# Fitting a nanobody to a BspA family surface protein

A phenylalanine projects from a helix of the target, and side chains from the nanobody's loops and framework gather around it. The target is a BspA family leucine-rich repeat surface protein from Pseudomonadota, or possibly one domain of it.

Target sequence: MENHDREHFSALGCPSSVTWTNDISKMFTQTDISHMKTKGIDLGDYRSVSINAVAIYSRVKSGSMPPPGSGEDRWTADMVNLFGCWIQQNTPE

Starting nanobody: QLQLVESGGGLVQAGGSMRLSCAASRNIDSLVVGWHRQAPGKQRELVAKILFGSTDYADSVKGRFTISRDNTKNTVYLQMNSLKVEDTAVYYCAAYNDLYGDLYWGQGTQVTVSS

Structure prediction before any mutation:
Amino acid sequence: MENHDREHFSALGCPSSVTWTNDISKMFTQTDISHMKTKGIDLGDYRSVSINAVAIYSRVKSGSMPPPGSGEDRWTADMVNLFGCWIQQNTPE
Amino acid sequence: QLQLVESGGGLVQAGGSMRLSCAASRNIDSLVVGWHRQAPGKQRELVAKILFGSTDYADSVKGRFTISRDNTKNTVYLQMNSLKVEDTAVYYCAAYNDLYGDLYWGQGTQVTVSS
């Protein structure tokens, strides 16, 4: 019973509307924001994330962002999917 | 070790409204949280789920039920409007973290809709 629920529960698909304000801005921790500012990317800023979205997606999917050993957990598959949906929807604010 | 505690169930007349609450023992901001229900003699079914501001609903409840969250209270809600007798079930809160394969369930709360 629980294994069946787990198999069916984890998939969100693409919601019809994924936005910066309601979704994406909430997915970066303050640690992530501080770290990436030293590299010239402001993860707290809509335009910065929108411009860099494909590169960010590649890193969160591969697990190189957040960096291993940083104390931050990897993004879950559901989080990676939600970000990909945002890109597919042309990064609405 | 995540504990989920549902509340808000009870008896309500058809056409009425009821709000369920699911209180988590710790932060659940990054987890998919959802409500399932199991009616007598039926399989448990997903009712609604939420991740951040994104939601999804079973067809049978669309337009009548709303899932929401208050992260300052580690709490997820299910607002149920226009209740029907067929909504009678035990409602379970669940949270899932596929990174670690963890699935957590509450104890369930009974919702009974009478005509």
């Amino acid at each position: 019973m629980e294994n069946h629920d787990r198999e069916h529960f984890s998939a969100l698909g693409c919601p019809s509307s994924v936005t910066w304000t309601n979704d994406i801005s909430k997915m970066f921790t303050q640690t992530d924001i501080s770290h990436m500012k030293t590299k010239g990317i402001d993860l707290g800023d809509y335009r910065s994330v929108s411009i860099n979205a494909v590169a960010i997606y590649s890193r969160v999917k591969s697990g190189s962002m957040p960096p291993p050993g940083s104390g931050e957990d990897r993004w879950t598959a559901d989080m990676v999917n939600l970000f990909g949906c945002w890109i597919q929807q042309n990064t609405p604010e | 070790q995540l504990q989920l505690v549902e509340s808000g169930g009870g008896l309500v007349q058809a056409g009425g409204s009821m709000r369920l609450s699911c209180a988590a023992s710790r932060n659940i901001d990054s987890l998919v949280v959802g409500w399932h229900r199991q009616a007598p003699g039926k399989q448990r079914e997903l009712v609604a789920k939420i991740l951040f501001g994104s939601t999804d609903y079973a067809d049978s409840v669309k337009g009548r039920f709303t899932i929401s969250r208050d992260n300052t209270k580690n709490t997820v809600y299910l607002q149920m409007n226009s209740l029907k007798v067929e909504d009678t079930a035990v409602y379970y809160c669940a949270a899932y973290n596929d990174l670690y394969g963890d699935l957590y369930w509450g104890q369930g709360t009974q919702v009974t809709v009478s005509s």

That phenylalanine is the target's Phe9. Residues are numbered sequentially along each chain, with no antibody scheme, and every change is made in the binder. All structures and outcomes here come from prediction, and none from experiment. Each design is built from the running best and compared with it, beginning with the starting nanobody.

## CDR3 and its neighboring loops

Problem: How does the nanobody fare with N97G and G101L, both in CDR3?

Solution: It ranks worse, so the starting design stays. Asn97 only grazes target Thr76, while the backbone of Gly101 hydrogen-bonds to target Arg6. The variant cannot be placed reliably, so its contacts offer no explanation, though adding one glycine and removing another could alter the loop's shape.

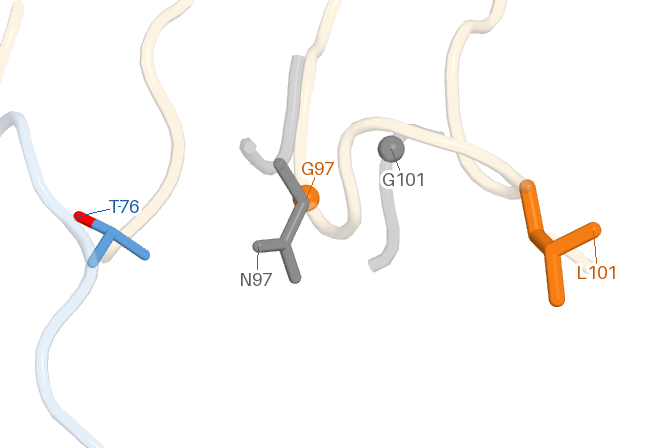
G101L and N97G laid onto the earlier pose near target Thr76, with old side chains gray, new ones orange and target residues blue. Each close-up shows one of several predicted models, with close polar atoms joined by dashes; the description keeps to bonds found in a majority of the models.

Problem: What follows from D29R in CDR1 together with G101D in CDR3?

Solution: Predicted affinity is far higher, and this becomes the running best. Asp29 has no steady partner, whereas Arg29 hydrogen-bonds to the backbone of target Lys26. Asp101 keeps the backbone bond to target Arg6 and adds a salt bridge, its carboxylate lying against the positive side chain. Elsewhere, binder Leu103 gains contact with target Phe9, and binder Tyr100 stops resting against target Asp73. Either change could account for the gain.

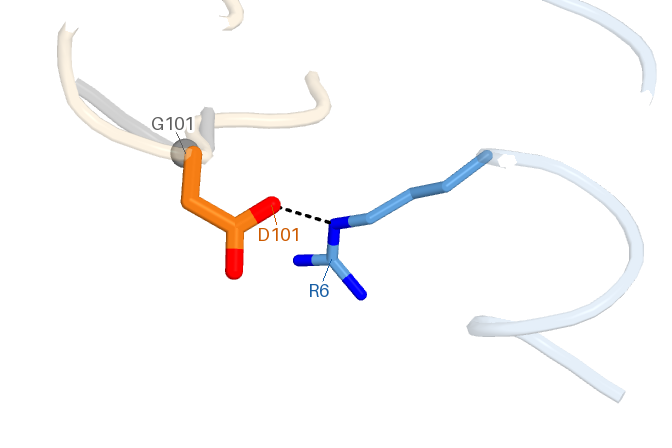
G101D beside target Arg6.

Problem: What is the effect of S30L in CDR1 with F52R in CDR2?

Solution: The calculation strongly disfavors the pair, and it is dropped. Ser30 lightly brushes target Thr76 and Met79, while Phe52 lies against target Lys26, Met27 and Met79. No dependable pose emerges for the variant. A charged arginine plausibly suits those methionines less than an aromatic ring does, but Leu30 may contribute.

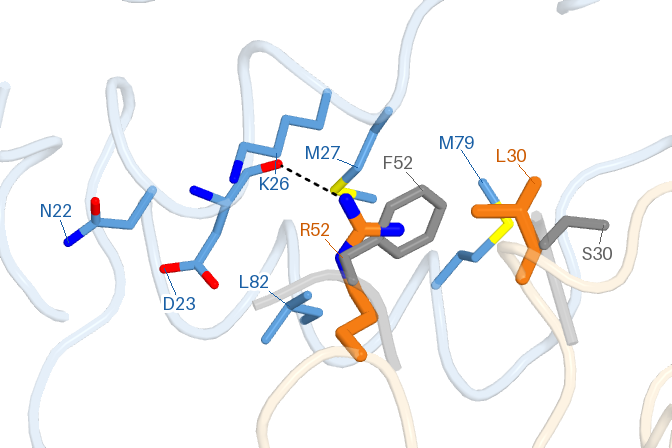
F52R and S30L with target Lys26, Met27, Met79 and Leu82.

Problem: How do L51G in CDR2 and L103I in CDR3 compare with the running best?

Solution: They rank far worse, and both leucines stay. Leu51 rests against target Asp78 and Leu82, and Leu103 against target Glu2, Arg6 and Phe9. The variant's placement is uncertain. Glycine removes one side chain and isoleucine moves the branch of the other, so either could spoil a close fit.

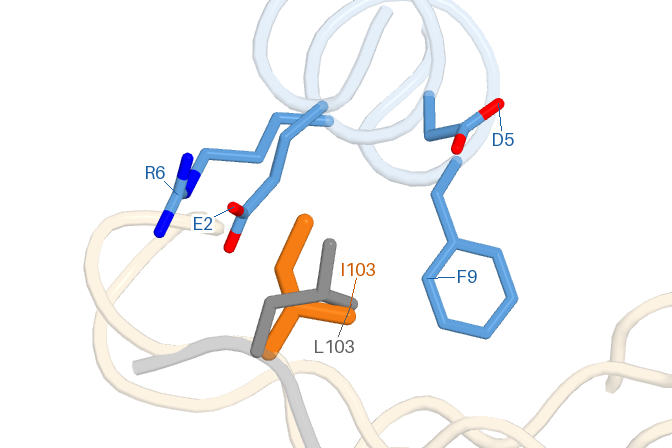
L103I laid onto the earlier pose, with target Glu2, Asp5, Arg6 and Phe9.

Problem: What happens with two new arginines, S30R in CDR1 and D102R in CDR3?

Solution: The pair is predicted to strengthen binding, and both are carried forward. Where serine scarcely reaches the target, Arg30 lies along target Asp73 and Met79 and hydrogen-bonds to the backbone of target Asp73 and Arg74. Position 102 has no steady contact before or after. This points to the longer reach at position 30, although an effect of reversing the charge at 102 cannot be excluded.

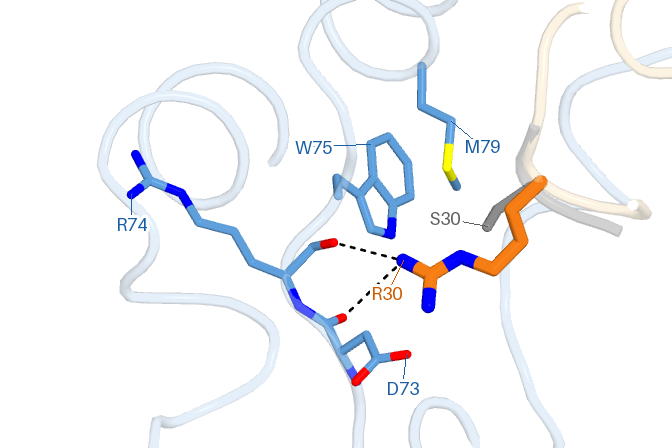
S30R with target Asp73, Arg74, Trp75 and Met79.

## Polar contacts of CDR2 and CDR3

Problem: Where does a design with K49L in CDR2 and D101Y in CDR3 rank?

Solution: It ranks worse and is set aside. Lys49 touches target Phe9 and hydrogen-bonds to its backbone; leucine touches target Phe9 and Leu12 but cannot donate that bond. Tyr101 stays against target Arg6 without the salt bridge. Among other shifts, binder Leu46 and Trp105 lose contact with target Phe9 and Asp5, respectively. The new nonpolar contact apparently does not repay these losses.

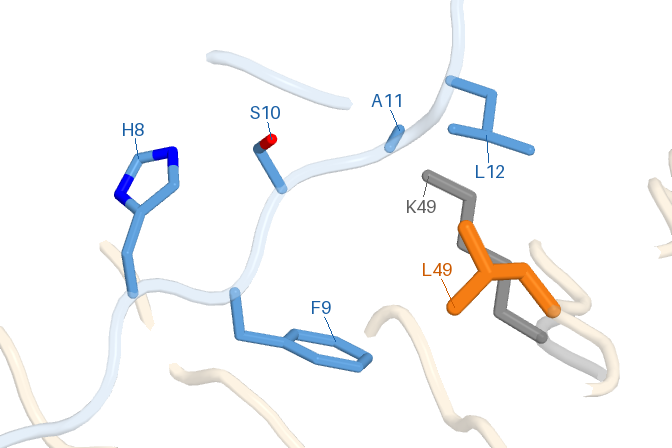
K49L beside the target stretch from His8 to Leu12.

Problem: What do V33F in CDR1 and S54R in CDR2 do?

Solution: They are predicted to diminish binding sharply, and neither is kept. Val33 only skims target Phe9. Ser54 sits against target Pro15 and hydrogen-bonds to target Asp23 through both backbone and hydroxyl. The variant has no trustworthy pose. Arginine may be too large for the serine's place despite the nearby negative charge, or phenylalanine may disturb CDR1.

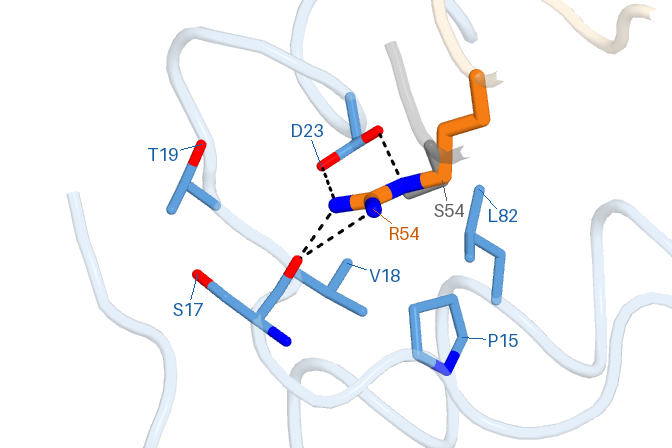
S54R with target Pro15, Val18, Asp23 and Leu82.

Problem: How does the calculation treat V33T in CDR1 with D98S in CDR3?

Solution: It favors them, giving a new running best. Asp98 hydrogen-bonds to the backbone of target Ala77 and Asp78 but holds its negative charge near that aspartate. Ser98 keeps those bonds and adds one to the target Asp78 side chain, so relief of repulsion is a likely reason. Thr33, like valine, hardly meets target Phe9. Binder Arg29 also gains a hydrogen bond to the backbone of target Met27, and the backbone of binder Arg30 gains one to target Thr76.

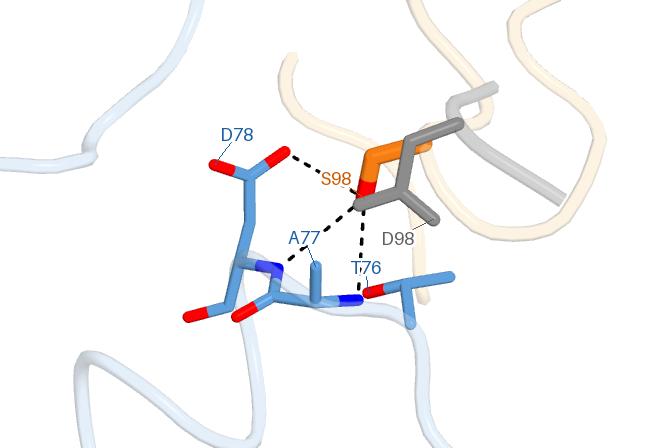
D98S beside target Thr76, Ala77 and Asp78.

Problem: What results from placing two glycines in CDR2, K49G and F52G?

Solution: Predicted affinity is far lower, so the running best stands. There, Lys49 hydrogen-bonds to the backbone of target His8, Phe9 and Ser10, and Phe52 covers target Lys26, Met27, Met79 and Leu82. The variant cannot be positioned with confidence. Glycines supply neither the amine nor the ring, and they may also loosen the loop.

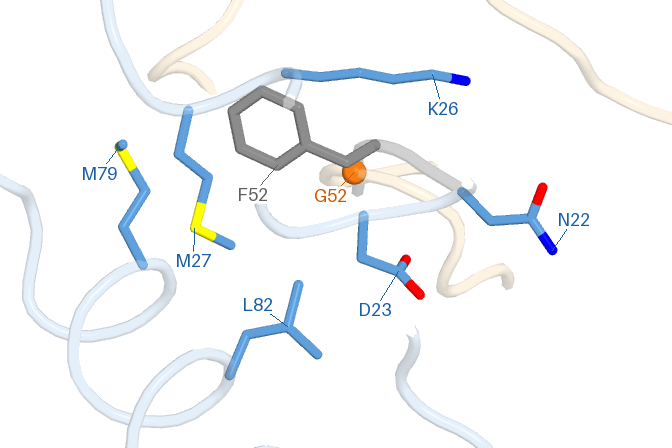
F52G with target Lys26, Met27, Met79 and Leu82.

## The surfaces around target Phe9 and Asp23

Problem: How does G34R in CDR1 fare alongside S54I in CDR2?

Solution: The design ranks far worse and is discarded. Gly34 has little contact with target Phe9, whereas Arg34 leans on it and bonds to the backbone of target His8 and Phe9. However, binder Val32 and Leu46 lose their hold on that phenylalanine. Ile54 touches target Pro15, Asp23 and Leu82 but gives up serine's hydrogen bonds to the aspartate. The new contacts seem to displace more useful ones.

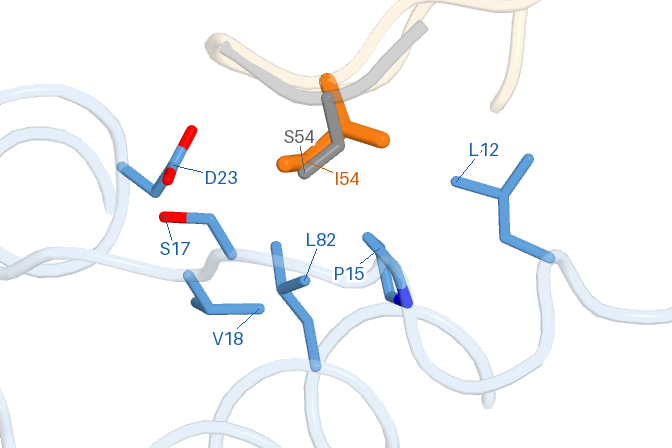
S54I with target Leu12, Pro15, Asp23 and Leu82.

Problem: What comes of two aromatic changes, T33W in CDR1 and G53Y in CDR2?

Solution: Binding is predicted to weaken greatly, and neither is adopted. The backbone of Gly53 hydrogen-bonds to target Asp23 and to the backbone of target Asn22. Tyr53 lies against target Asn22 and Lys26 but keeps only the Asp23 bond, suggesting that a side chain hinders close backbone approach. Trp33 remains marginal to target Phe9, while binder Arg29 and Arg30 lose their bonds to target Met27 and Thr76.

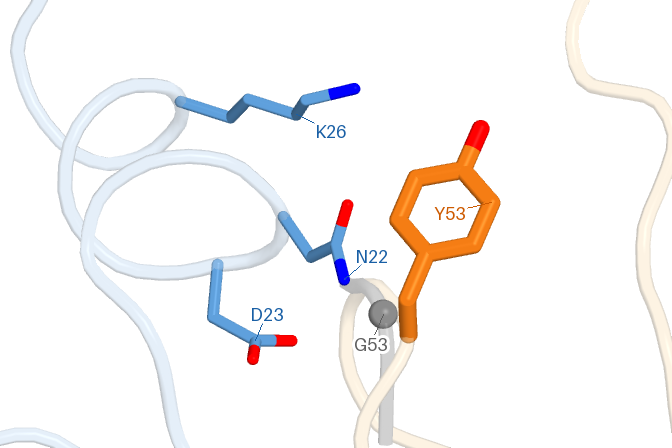
G53Y beside target Asn22, Asp23 and Lys26.

## Around target Arg6 and Asp73

Problem: What if T33V in CDR1 and D101G in CDR3 restore two starting residues?

Solution: Predicted affinity is about the same, and the running best is retained. Gly101 trades the salt bridge with target Arg6 for a backbone hydrogen bond. Position 33 still just brushes target Phe9, and binder Arg29 loses its bond to target Met27. The salt bridge appears dispensable here, which hints that D29R mattered in the earlier gain.

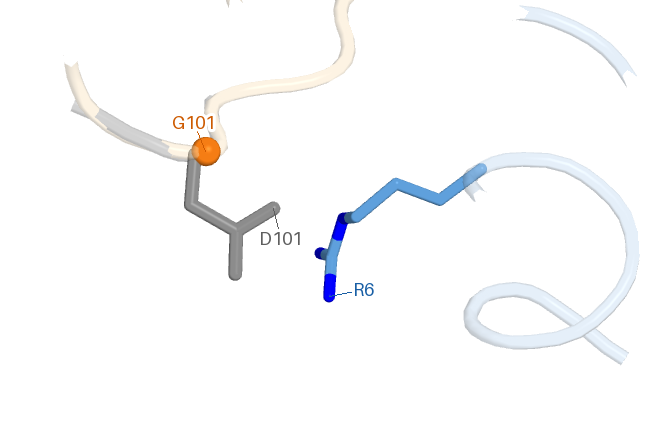
D101G beside target Arg6.

Problem: How do R30N and T33V, both in CDR1, affect the ranking?

Solution: It hardly moves, so Arg30 and Thr33 stay. Asn30 keeps contact with target Met79 but loses the contact with target Asp73 and the bond to target Thr76. Val33 remains at the fringe of target Phe9, and binder Arg29 again releases target Met27. Arginine's additional contacts at position 30 therefore look optional.

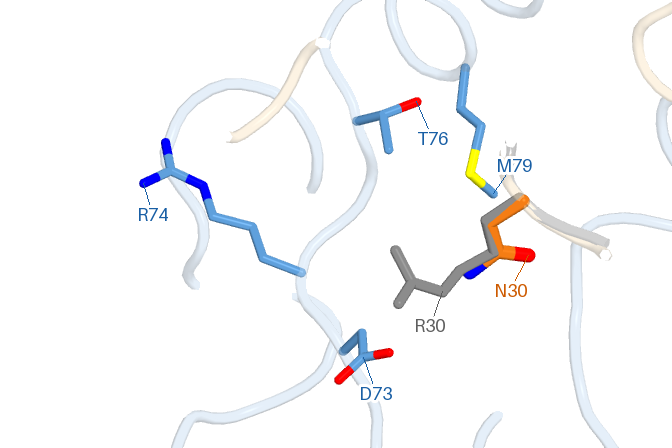
R30N with target Asp73, Arg74, Thr76 and Met79.

## The methionine patch and the Phe9 helix

Problem: What is predicted for K49T with F52K, both in CDR2?

Solution: Binding is predicted to be much weaker, and the changes are rejected. No reliable pose is found. Threonine is probably too short for the bonds Lys49 makes to the target backbone around Phe9. Lysine at 52 puts a flexible, charged chain in place of the ring covering target Met27 and Met79.

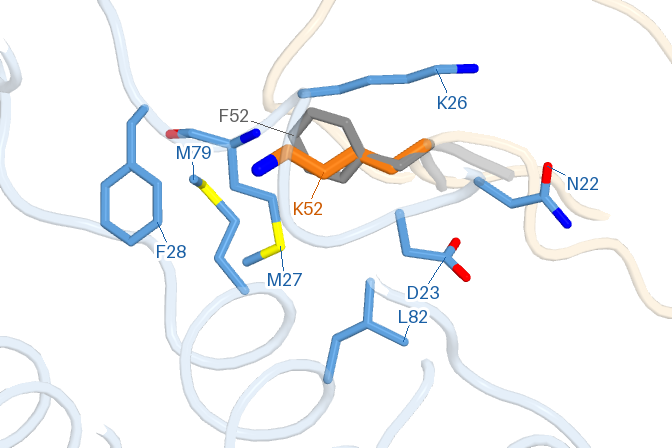
F52K laid onto the earlier pose, with target Lys26, Met27, Phe28 and Met79.

Problem: How does F52R in CDR2 do when paired with L103Y in CDR3?

Solution: This design is heavily disfavored by the calculation and goes no further. Its placement is unresolved. Arginine removes the ring from the target's methionine patch, while tyrosine may crowd the place where Leu103 meets target Arg6 and Phe9. Both designs carrying F52R fare badly, though neither tests it alone.

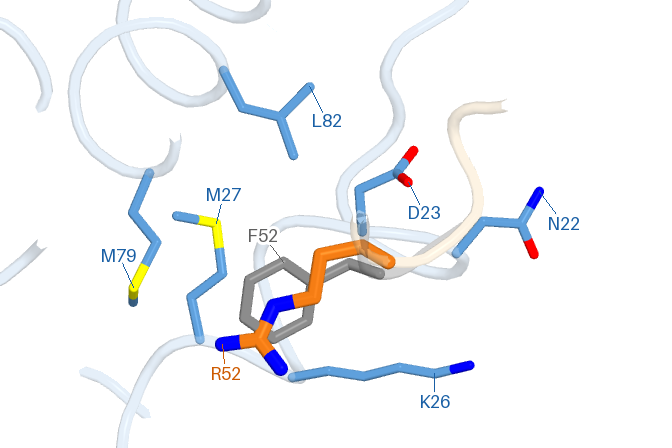
F52R with target Lys26, Met27, Met79 and Leu82.

Problem: What is the outcome of T33L in CDR1 with G53I in CDR2?

Solution: The pair ranks far worse, leaving the running best in place. Ile53 touches target Asn22 but loses glycine's backbone bonds to both that residue and target Asp23. Leu33 makes little contact with target Phe9, and binder Arg29 and Arg30 lose their bonds to target Met27 and Thr76. As with tyrosine, bulk at 53 seems to obstruct the backbone, although position 33 grows in both designs.

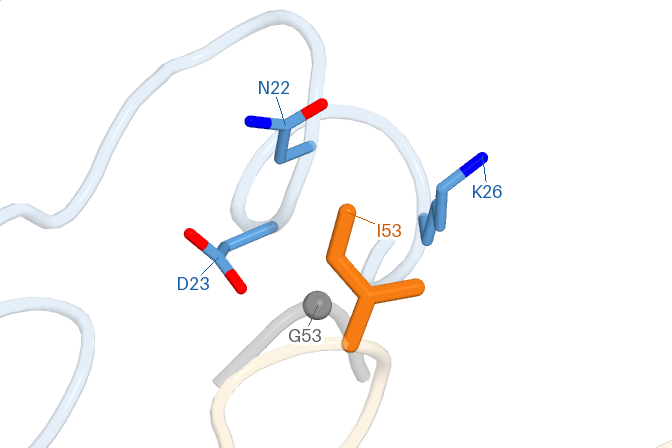
G53I beside target Asn22, Asp23 and Lys26.

Problem: What happens when G34F adds a ring to CDR1 and Y96N removes one from CDR3?

Solution: Predicted affinity falls steeply, and neither change is kept. Tyr96 spans target Arg6, Phe9 and Ser10, whereas Asn96 reaches only the phenylalanine. Phe34 presses against target Phe9 as glycine cannot, but binder His36 loses its contact there. The added ring may crowd this pocket without replacing the tyrosine's coverage.

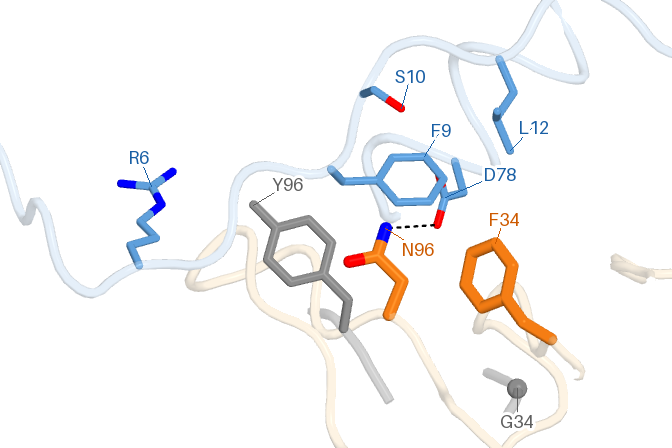
Y96N and G34F with target Arg6, Phe9, Ser10, Leu12 and Asp78.

Problem: How do F52W in CDR2 and S98T in CDR3 fare together?

Solution: They are predicted to diminish binding greatly, and the running best holds. Trp52 keeps target Lys26 and Met27 and gains Asp23, but leaves Met79 and Leu82. Thr98 keeps serine's bonds except the one to the backbone of target Asp78. Binder Arg29 loses its bond to target Met27, and binder Asp101 sits less closely against target Arg6. Even similar side chains appear able to upset the fit.

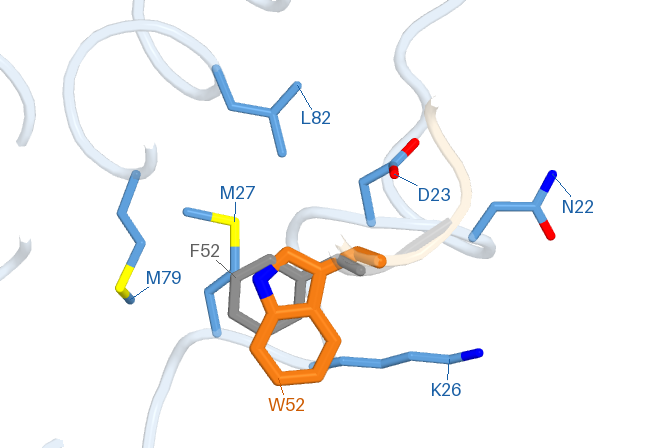
F52W with target Asp23, Lys26, Met27, Met79 and Leu82.

## The whole interface

The overall best design carries D29R, S30R, V33T, D98S, G101D and D102R. It ranks far better than the start, and its interface is predicted with confidence.

Final nanobody: QLQLVESGGGLVQAGGSMRLSCAASRNIRRLVTGWHRQAPGKQRELVAKILFGSTDYADSVKGRFTISRDNTKNTVYLQMNSLKVEDTAVYYCAAYNSLYDRLYWGQGTQVTVSS

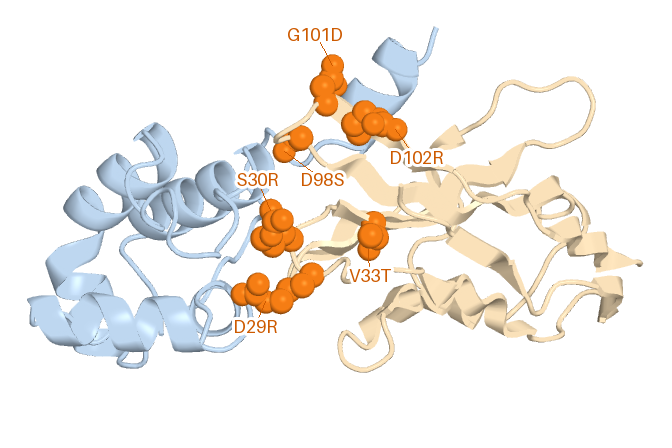
The final complex, with the target pale blue, the binder pale orange and side chains that differ from the start as orange spheres.

Because the changes come in pairs, preferences at single positions are inferences. The predictions favor a largely nonpolar pocket for target Phe9, lined by binder Val32, His36, Leu46, Tyr96 and Leu103, with Gly34 leaving room and Lys49 bonding to the target backbone. They favor binder Leu51 against target Leu82 and binder Phe52 across the methionine patch. Beside target Asn22 and Asp23, they favor the binder's small, hydrogen-bonding Gly53 and Ser54.

The favored designs also bring binder Arg29 to the target backbone at Lys26, and a small neutral donor, binder Ser98, to target Asp78. Binder position 30 tolerates arginine or asparagine, 33 threonine or valine, and 101 aspartate or glycine. The predictions argue against replacing binder Phe52, adding bulk at binder positions 33, 34, 53 or 54, placing negative charge beside target Asp78, and trading CDR2's hydrogen bonds for extra nonpolar contact.